A nanobody against a Helicobacter DUF4325 protein

Our target is a DUF4325 domain-containing protein from Helicobacter, possibly just one domain of it. The site is mostly helical, with a little loop alongside, and it mixes hydrophobic side chains with polar and acidic ones.

Here is the target: MLNVAEIIGKNIGVTTEDGEKLHNKIKETYKEGQKIEVSFDKVMVISHFLNVAIGKLYFEFPETSWDSLDKDIVYRGLSEDDDSLLKKEVIETAKFQSKNPNKAEEIQRKVLRRK

And here is the starting nanobody: QVQLVESGGGSVQAGGSLRLSCAASGNTFRILSFGWFRQAPGKEREGVAALDLYRGKTYYADSVKGRFTVSLDNAKNTVYLQMNSLKPEDTALYYCAATNYAVSRYWYLEAEYDYWGQGTQVTVSA

Computed backbone of the complex, before any changes:
Amino acid sequence: MLNVAEIIGKNIGVTTEDGEKLHNKIKETYKEGQKIEVSFDKVMVISHFLNVAIGKLYFEFPETSWDSLDKDIVYRGLSEDDDSLLKKEVIETAKFQSKNPNKAEEIQRKVLRRK
Amino acid sequence: QVQLVESGGGSVQAGGSLRLSCAASGNTFRILSFGWFRQAPGKEREGVAALDLYRGKTYYADSVKGRFTVSLDNAKNTVYLQMNSLKPEDTALYYCAATNYAVSRYWYLEAEYDYWGQGTQVTVSA
């Protein structure tokens, strides 16, 4: 089990540096087919931390690994709102950006064309 | 490697309007969110408004909701803050911020944003 407070050395995950600490520990520990638990007990987080720590996995691992990342890494101790943020926004956005670098730019161009 | 430059600040009487602009340049193709922050003299910088481009969502502080509107225009990578019904308490240095991530419910926190402008002054007299 990976304890987030121990890995980042504090009870609030905010910065890129903190996110990278968790990110690297997950990468060191992750093996396809072996479940690992990541515990957020007594840790508050924001979107930026989650994007750096977890979202980035979906850029660094090939798409063929994404189902295993989803199933074998179990996140515990997040609030209901932050768990939803992680699964429905952080991971979903990372998968989209990883597959569609030109589409991300296209979305921005279309939005900037709004009247 | 992203630069943000605010403009459009100035002095206006209470009840007036201003439109702030934020021009983004550099490697802007990955920006997914913009935010507007403000800092009044002697106070901490606070989030005012944000735009999440990926989901098309806007966010506003309660103190400006209904008076301020964040938007984009056809000019590439330029974000606006339309400020209507201005009050003396809106007097502050206004900053544009941007990030490569969707900001969601934490849109008002400075730590969500990677890139910052130098600020433009807005002064609202009674």

Numbering runs sequentially along each chain, without an antibody scheme. Nothing here is measured in the laboratory: every structure and every effect on binding is a computational prediction.

At the start, CDR3 makes most of the contacts. The binder's Tyr101 lies against the target's His48 and Asn51, while its Tyr106 and Glu112 meet the stretch around the target's Ile46 and Ser47. The binder's Arg105 pairs with the target's Asp81 and Asp82. From CDR2, Tyr54 rests on the target's Thr93 and Phe96, and Arg55 forms salt bridges to the target's Glu89 and Glu92. This design is our first running best, and each mutant is built on the running best of the moment.

We begin with Leu32 to Met and Asn100 to Met, which likely leave binding on par with the running best. In CDR1, Met32 leans on the target's Gln97 just as leucine does. In CDR3, Met100 gains a backbone hydrogen bond to that glutamine, but the binder's Val103 loses its backbone bond to the target's Ser47. These changes may cancel out, and we keep the starting design.

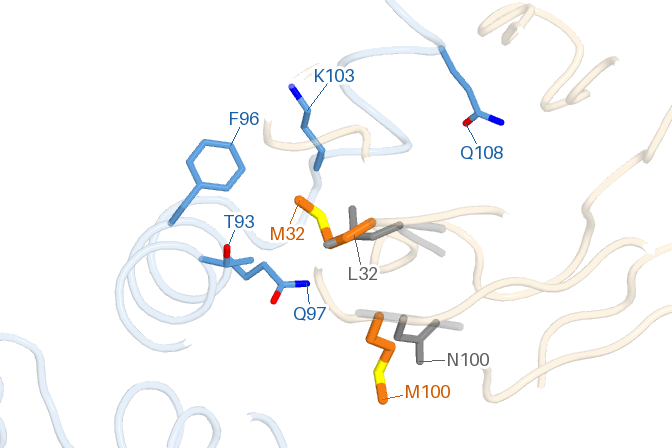
Leu32 to Met and Asn100 to Met near the target's Thr93, Phe96 and Gln97, with old side chains gray, new ones orange and target residues blue. Throughout, dashed lines are the polar contacts of just the one model drawn; the discussion ignores those that don't recur across predictions.

Following Glu110 to Pro and Asp114 to Glu, both in CDR3, the target is predicted to be bound better. Position 110 has no lasting contact either way, though proline may stiffen the loop. Glu114, one methylene longer than aspartate, settles against the target's His48, previously only grazed. The binder's Asn74 also reaches the target's Leu112, while its Val103 loses the bond to the target's Ser47. We cannot divide the credit, and both mutations enter the running best.

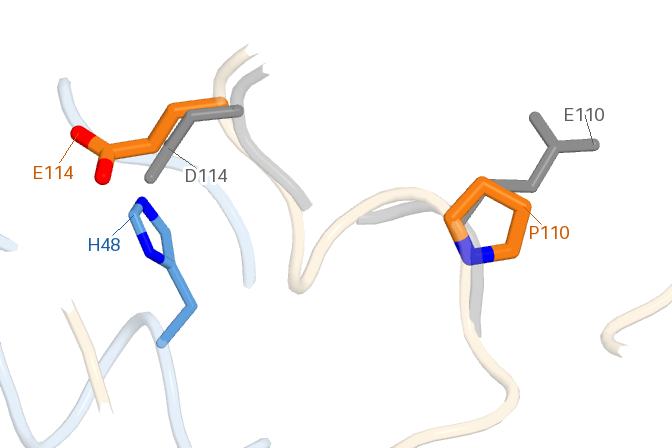
Asp114 to Glu and Glu110 to Pro, with the target's His48.

According to the prediction, Ala102 to Asp with Leu109 to Met makes the binder worse at holding the target. Met109 keeps leucine's contact with the target's Ile46. Where alanine only brushes the surface, Asp102 touches and hydrogen-bonds to the target's Thr93, but it also brings a negative charge close to the target's Glu89. Repulsion plausibly outweighs the new bond, and neither mutation is kept.

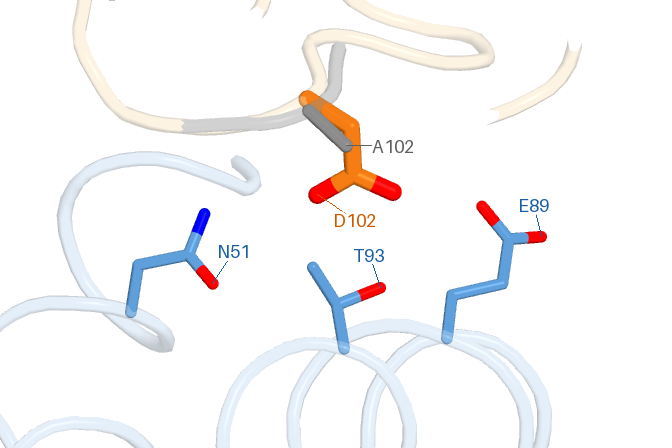
Ala102 to Asp beside the target's Asn51, Glu89 and Thr93.

For binding, the combination of Leu53 to Gln, Gly56 to Asn, Ser104 to Thr and Tyr106 to Ala is predicted to be severely detrimental. The mutant has no reliable placement, so we can only ask what the old residues do. In CDR2, Leu53 lies on the target's Gln108 and Val111, and Gly56 makes no regular contact. In CDR3, Ser104 hydrogen-bonds to the target's Glu89, and Tyr106 covers the target's Ile46 and Leu85 while bonding to its Asp82. Removing that ring is a reasonable suspect, but only one of several. We set the mutant aside.

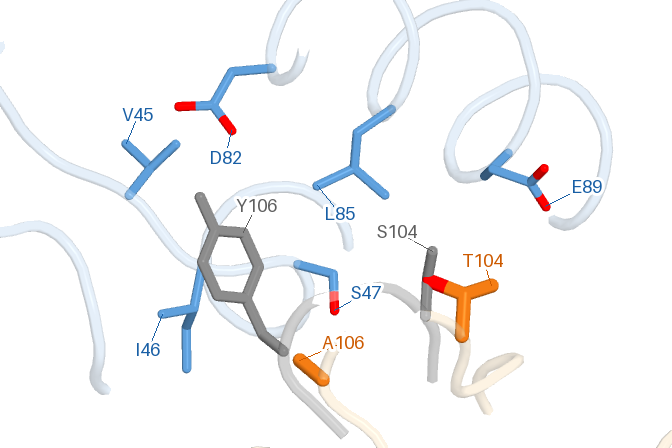
Tyr106 to Ala and Ser104 to Thr, with the target's Ile46, Asp82, Leu85 and Glu89.

Consider Arg30 to Tyr, Leu53 to Phe, Ser104 to Gln and Tyr106 to Gln. Predicted affinity is lowered, and the binder shifts. Tyr30 loses arginine's faint contacts, and Phe53 keeps the target's Val111 but not its Gln108. Gln104 now hydrogen-bonds to the target's Thr93 instead of its Glu89. Gln106 bonds to the target's Ser47 but gives up its Asp82 and Leu85. The binder's Arg105 gains a salt bridge to the target's Glu89, yet its Ile31, Leu32 and Tyr54 all lose contacts. New polar bonds apparently fail to repay the lost packing, so the running best stands.

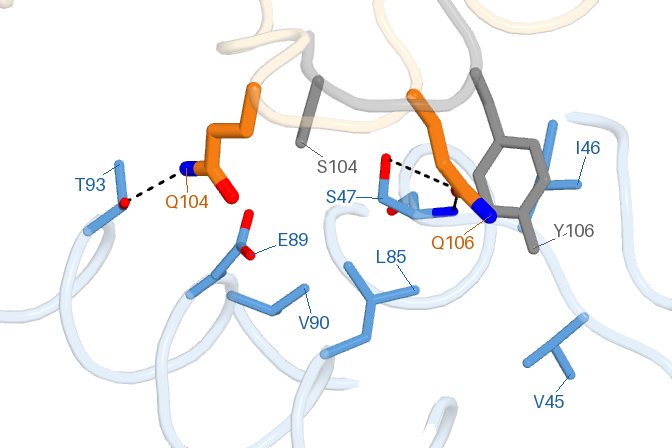
Tyr106 to Gln and Ser104 to Gln, with the target's Ile46, Ser47, Leu85, Glu89 and Thr93.

With Arg55 to Ile and Arg105 to Lys installed, we expect an inferior binder. Arg55 hydrogen-bonds to the backbone of the target's Lys88, lies along its Glu89 and pairs with its Glu92; the short, branched isoleucine merely skims Glu89. Lys105 stays positive but trades arginine's packing and salt bridge at the target's Asp81 for a bridge to its Asp82. Either change could be responsible, and we keep neither.

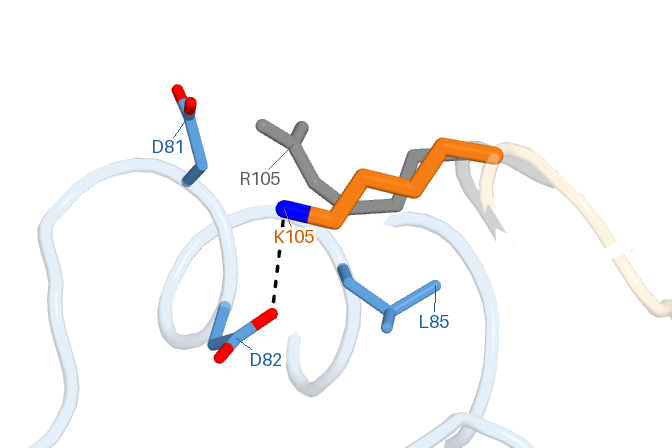
Arg105 to Lys near the target's Asp81, Asp82 and Leu85.

The next mutant carries Thr28 to Val, Ile31 to Glu, Tyr54 to Arg and Tyr106 to Leu, and it likely binds far more loosely. No trustworthy complex emerges. In the running best, Thr28 just reaches the target's Gln108, and the backbone of Ile31 hydrogen-bonds to it. Tyr54 and Tyr106 both spread their rings over partly hydrophobic surfaces, and losing them together may be too much. These mutations are dropped.

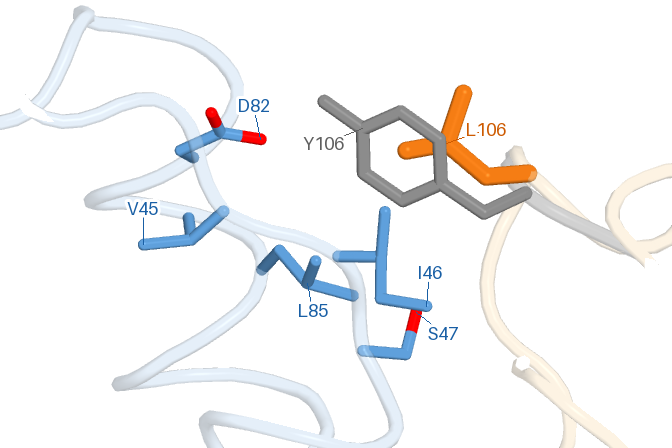
Tyr106 to Leu, with the mutant laid onto the earlier design's pose, near the target's Ile46, Asp82 and Leu85.

Following Tyr106 to Gln alone, the target is expected to be bound worse. Glutamine still touches the target's Ile46 and adds a hydrogen bond to the backbone of its Ser47, but the contacts with its Asp82 and Leu85 disappear. This time the mutation is isolated, and it suggests that a flexible amide cannot replace a ring that spans the patch with a hydroxyl at its tip. Tyrosine stays.

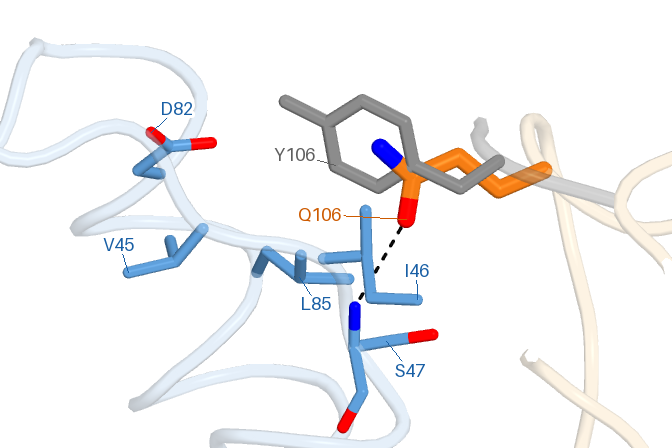
Tyr106 to Gln among the target's Ile46, Ser47, Asp82 and Leu85.

The prediction says that Tyr54 to Val, Ala102 to Ser, Tyr106 to Leu and Glu112 to His make the binder much worse at holding the target. Its position is too uncertain to read contacts from. Ala102 has little contact to lose, but both tyrosine rings go again. So does Glu112, which hydrogen-bonds to the backbone of the target's Ser47 and His48, a job well suited to a carboxylate. We cannot single out a cause, and nothing carries forward.

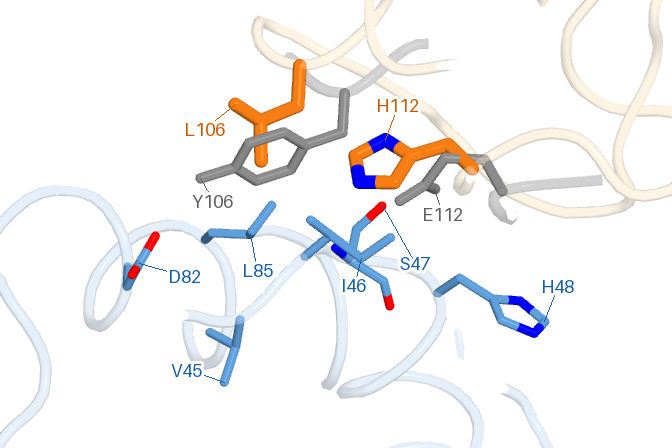
Tyr106 to Leu and Glu112 to His, with the target's Ile46, Ser47, His48 and Asp82.

For binding, Ser104 to Trp with Tyr106 to Lys is computed to be highly detrimental, again without a dependable model of the complex. Tryptophan may be too bulky where serine bonds to the target's Glu89. Lysine might seem a match for the target's Asp82, but it offers no flat surface for its Ile46 and Leu85. The running best is unchanged.

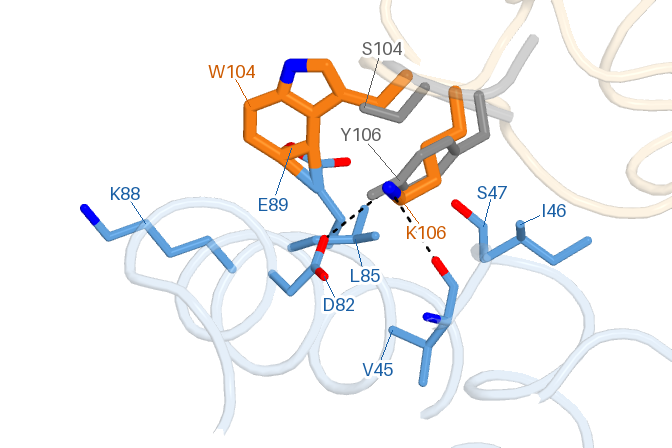
Tyr106 to Lys and Ser104 to Trp, with the target's Ile46, Asp82, Leu85 and Glu89.

Now consider Arg30 to Gly, Ile31 to Tyr, Ala102 to Val and Tyr106 to Asp. Predicted affinity is raised. Gly30 hardly meets the target, much like the arginine, and Tyr31 preserves the backbone bond to the target's Gln108. Val102 fills out against the target's Thr93, without bringing a charge near its Glu89. Asp106 keeps the target's Ile46 and bonds to the backbone of its Ser47, but lets go of its Asp82 and Leu85. The binder's Arg105 picks up that leucine and the backbone of the target's Val45, while its Arg55 and Ser104 lose contacts with the target's Glu89. All four mutations join the running best, though the gain belongs only to the group.

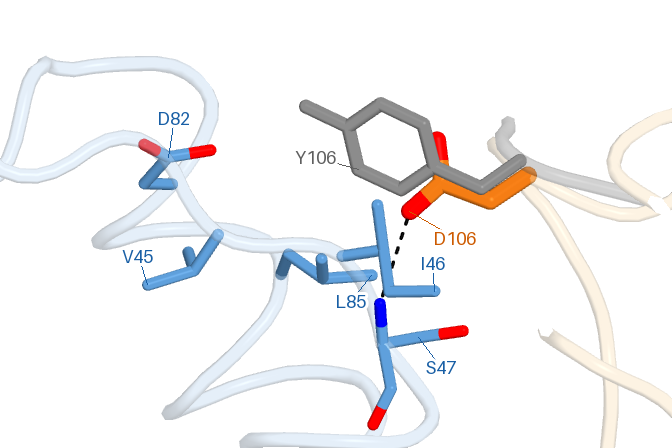
Tyr106 to Asp beside the target's Val45, Ile46, Ser47, Asp82 and Leu85.

With Leu53 to Val and Tyr101 to Asp installed, the binder is predicted to be far inferior, and it moves on the target. The shorter Val53 leaves the target's hydrophobic Ile107 and Val111 for its Ala104 and Gln108. Tyr101 lies across the target's His48, Asn51 and Val52, whereas Asp101 hydrogen-bonds to the histidine and touches the asparagine but misses the valine. Shrinking both side chains probably costs too much buried surface, so we discard the pair.

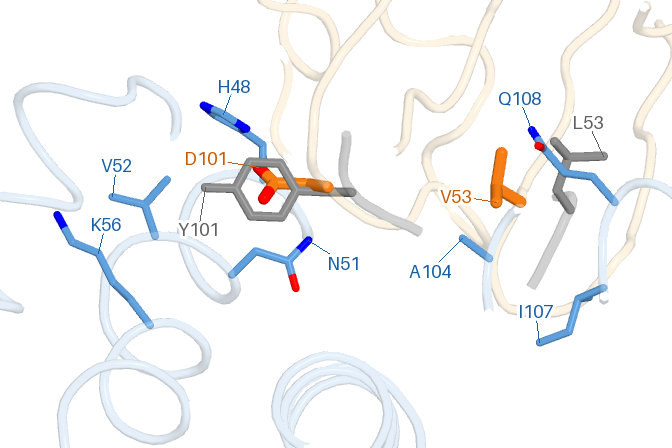
Tyr101 to Asp and Leu53 to Val, with the target's His48, Asn51, Val52, Ile107 and Gln108.

Next come Tyr101 to Arg, Val102 to Ala, Asp106 to Thr and Ala111 to Val, which likely make binding much looser. The mutant cannot be placed with confidence. It gives up the Tyr101 ring and shortens the side chain that meets the target's Thr93. It also replaces Asp106, which bonds to the target's Ser47, and enlarges Ala111, at the fringe of the target's Val14, Ile46 and His48. Losing Tyr101 is common to this mutant and the previous one, which is suggestive but no proof. We keep none of it.

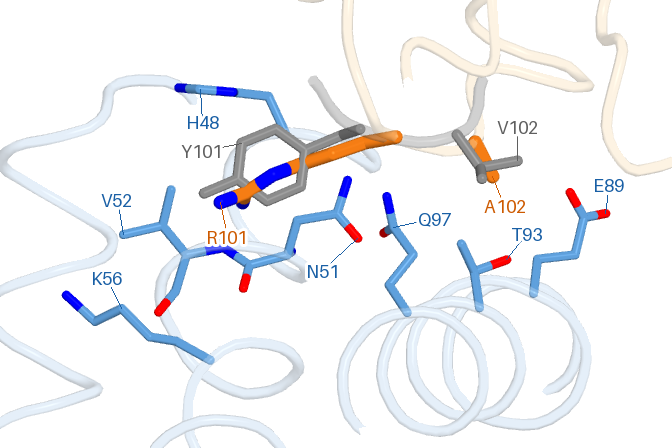
Tyr101 to Arg and Val102 to Ala, with the target's His48, Asn51, Val52 and Thr93.

Following Asp106 to Met, the target is predicted to be bound less well. Methionine touches the target's Ile46, Ser47 and Leu85, but cannot make aspartate's hydrogen bond to the Ser47 backbone. The binder shifts, and its Arg105 swaps the backbone of the target's Val45 for that of its Asp81. Hydrophobic contact alone seems insufficient here, so aspartate remains.

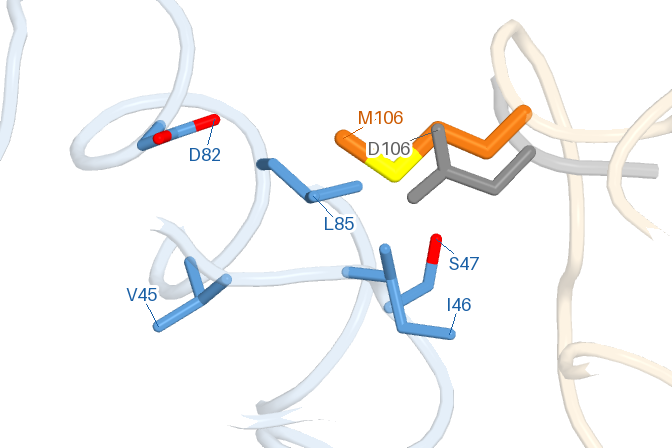
Asp106 to Met near the target's Ile46, Ser47 and Leu85.

According to the prediction, Asp106 to Tyr makes the binder better at holding the target. The restored tyrosine covers the target's Ile46, Ser47 and Leu85 and hydrogen-bonds to both its Asp82 and its Val45 backbone. As the binder resettles, the backbones of its Asn100 and Val103 bond to the target's Gln97 and Ser47, respectively. Tyrosine seems to supply packing and polar anchoring together, and this becomes the running best. The earlier gain with Asp106 therefore probably came from the mutations accompanying it.

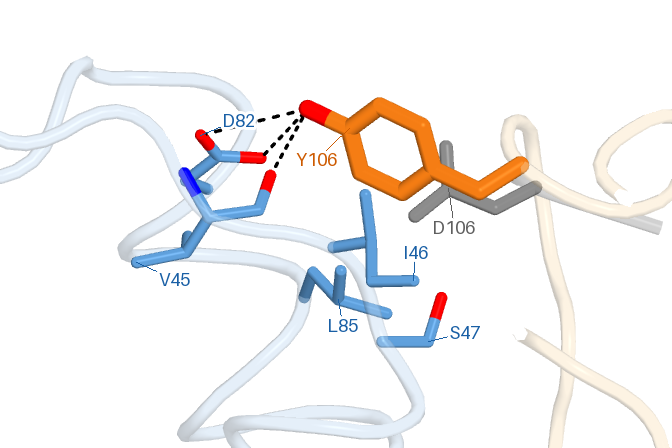
Asp106 to Tyr among the target's Val45, Ile46, Ser47, Asp82 and Leu85.

For binding, Phe29 to Tyr in CDR1 is predicted to be detrimental. Phenylalanine only grazes the target's Pro101 and Ala104; tyrosine holds no lasting contact, and the binder shifts. The contacts do not explain why an added hydroxyl matters. We leave it out.

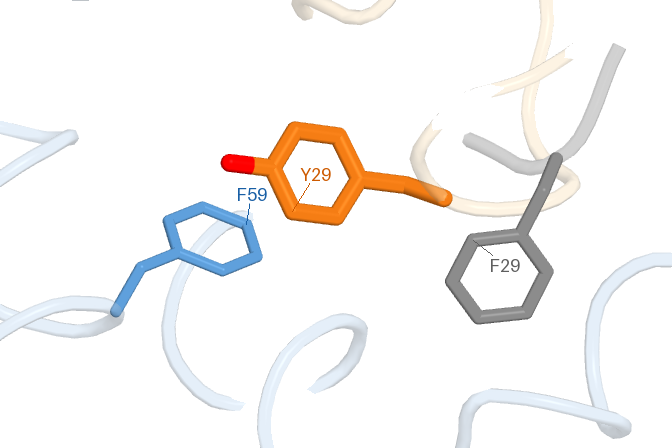
Phe29 to Tyr, with the old binder laid onto the new pose and the target's Phe59 drawn.

Consider Val103 to Tyr, in CDR3. Computed affinity is sharply lowered. The ring does find the target's Ser47, Glu89 and Val90, and the residue hydrogen-bonds to the target's Asn51. But valine's backbone bond to Ser47 is lost and the whole binder is displaced: its Tyr101 leaves the target's His48, and its Asn100 no longer bonds to the target's Gln97. A large ring here appears to pry its neighbors loose, so valine stays.

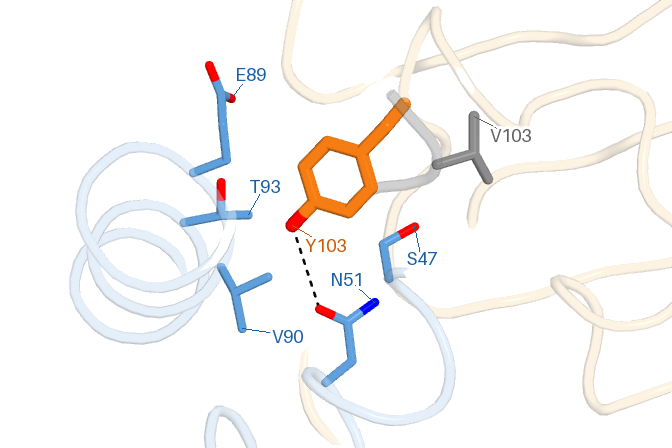
Val103 to Tyr, with the target's Ser47, Asn51, Glu89, Val90 and Thr93.

With Phe29 to Pro, Gly30 to Tyr, Leu32 to Ala and Arg55 to Met installed, we expect a superior binder. Pro29 makes no regular contact, while Tyr30 rests on the target's Ala104, which glycine only approaches. Ala32 gives up most of leucine's contact with the target's Gln97 and Ile107. Met55 loses the hydrogen bond to the backbone of the target's Lys88 but still lies along its Glu89, as an unbranched chain can. Meanwhile the binder's Leu51 and Leu53 gain the target's Leu112, and Leu53 also meets the target's Gln108. The reshaped loops may sit more snugly on that helix, though no single mutation can claim the gain. All four are kept.

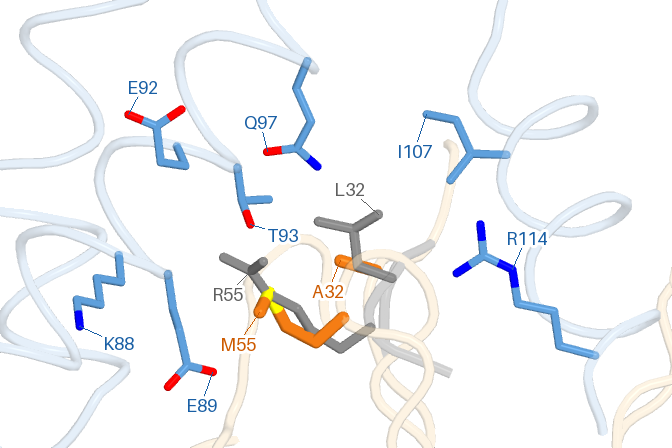
Arg55 to Met and Leu32 to Ala, with the target's Lys88, Glu89, Gln97 and Ile107.

That mutant is our best overall, with a confidently modelled interface and far better predicted binding than the start. It differs by Pro29, Tyr30, Tyr31, Ala32, Met55, Val102, Pro110 and Glu114.

Here is its sequence: QVQLVESGGGSVQAGGSLRLSCAASGNTPYYASFGWFRQAPGKEREGVAALDLYMGKTYYADSVKGRFTVSLDNAKNTVYLQMNSLKPEDTALYYCAATNYVVSRYWYLPAEYEYWGQGTQVTVSA

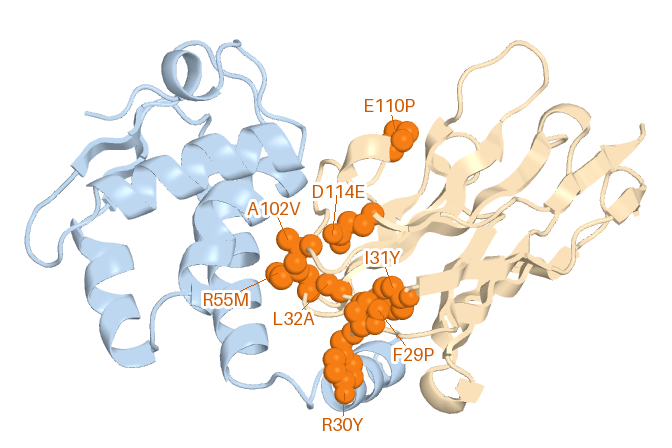
The whole final complex, target pale blue and binder pale orange, with side chains that differ from the start as orange spheres.

So what does this target want? The predictions favor a CDR3 that combines packing with hydrogen bonds. The clearest case is tyrosine at binder position 106, spanning the target's Ile46 and Leu85 and bonding to its Val45 and Asp82. Position 103 does better with compact valine than with tyrosine, letting its backbone reach the target's Ser47. With less direct evidence, the predictions favor Tyr101 over the target's His48, Asn51 and Val52, and an uncharged Val102 against its Thr93. The best design also keeps Ser104 for the target's Glu89, Arg105 for its Asp81 and Asp82, and Glu112 for the backbone of its Ser47 and His48.

Outside CDR3, the favored design offers mostly hydrophobic contact: Tyr54 on the target's Thr93 and Phe96, Tyr30 on its Ala104, and Leu51, Leu53 and framework Leu72 around its Leu112. Position 55 need not be charged, since methionine serves in that setting. The predictions argue against an acid at binder position 102, close to the target's Glu89, against a bulky ring at 103, and against trading the binder's central tyrosines for smaller or more flexible side chains.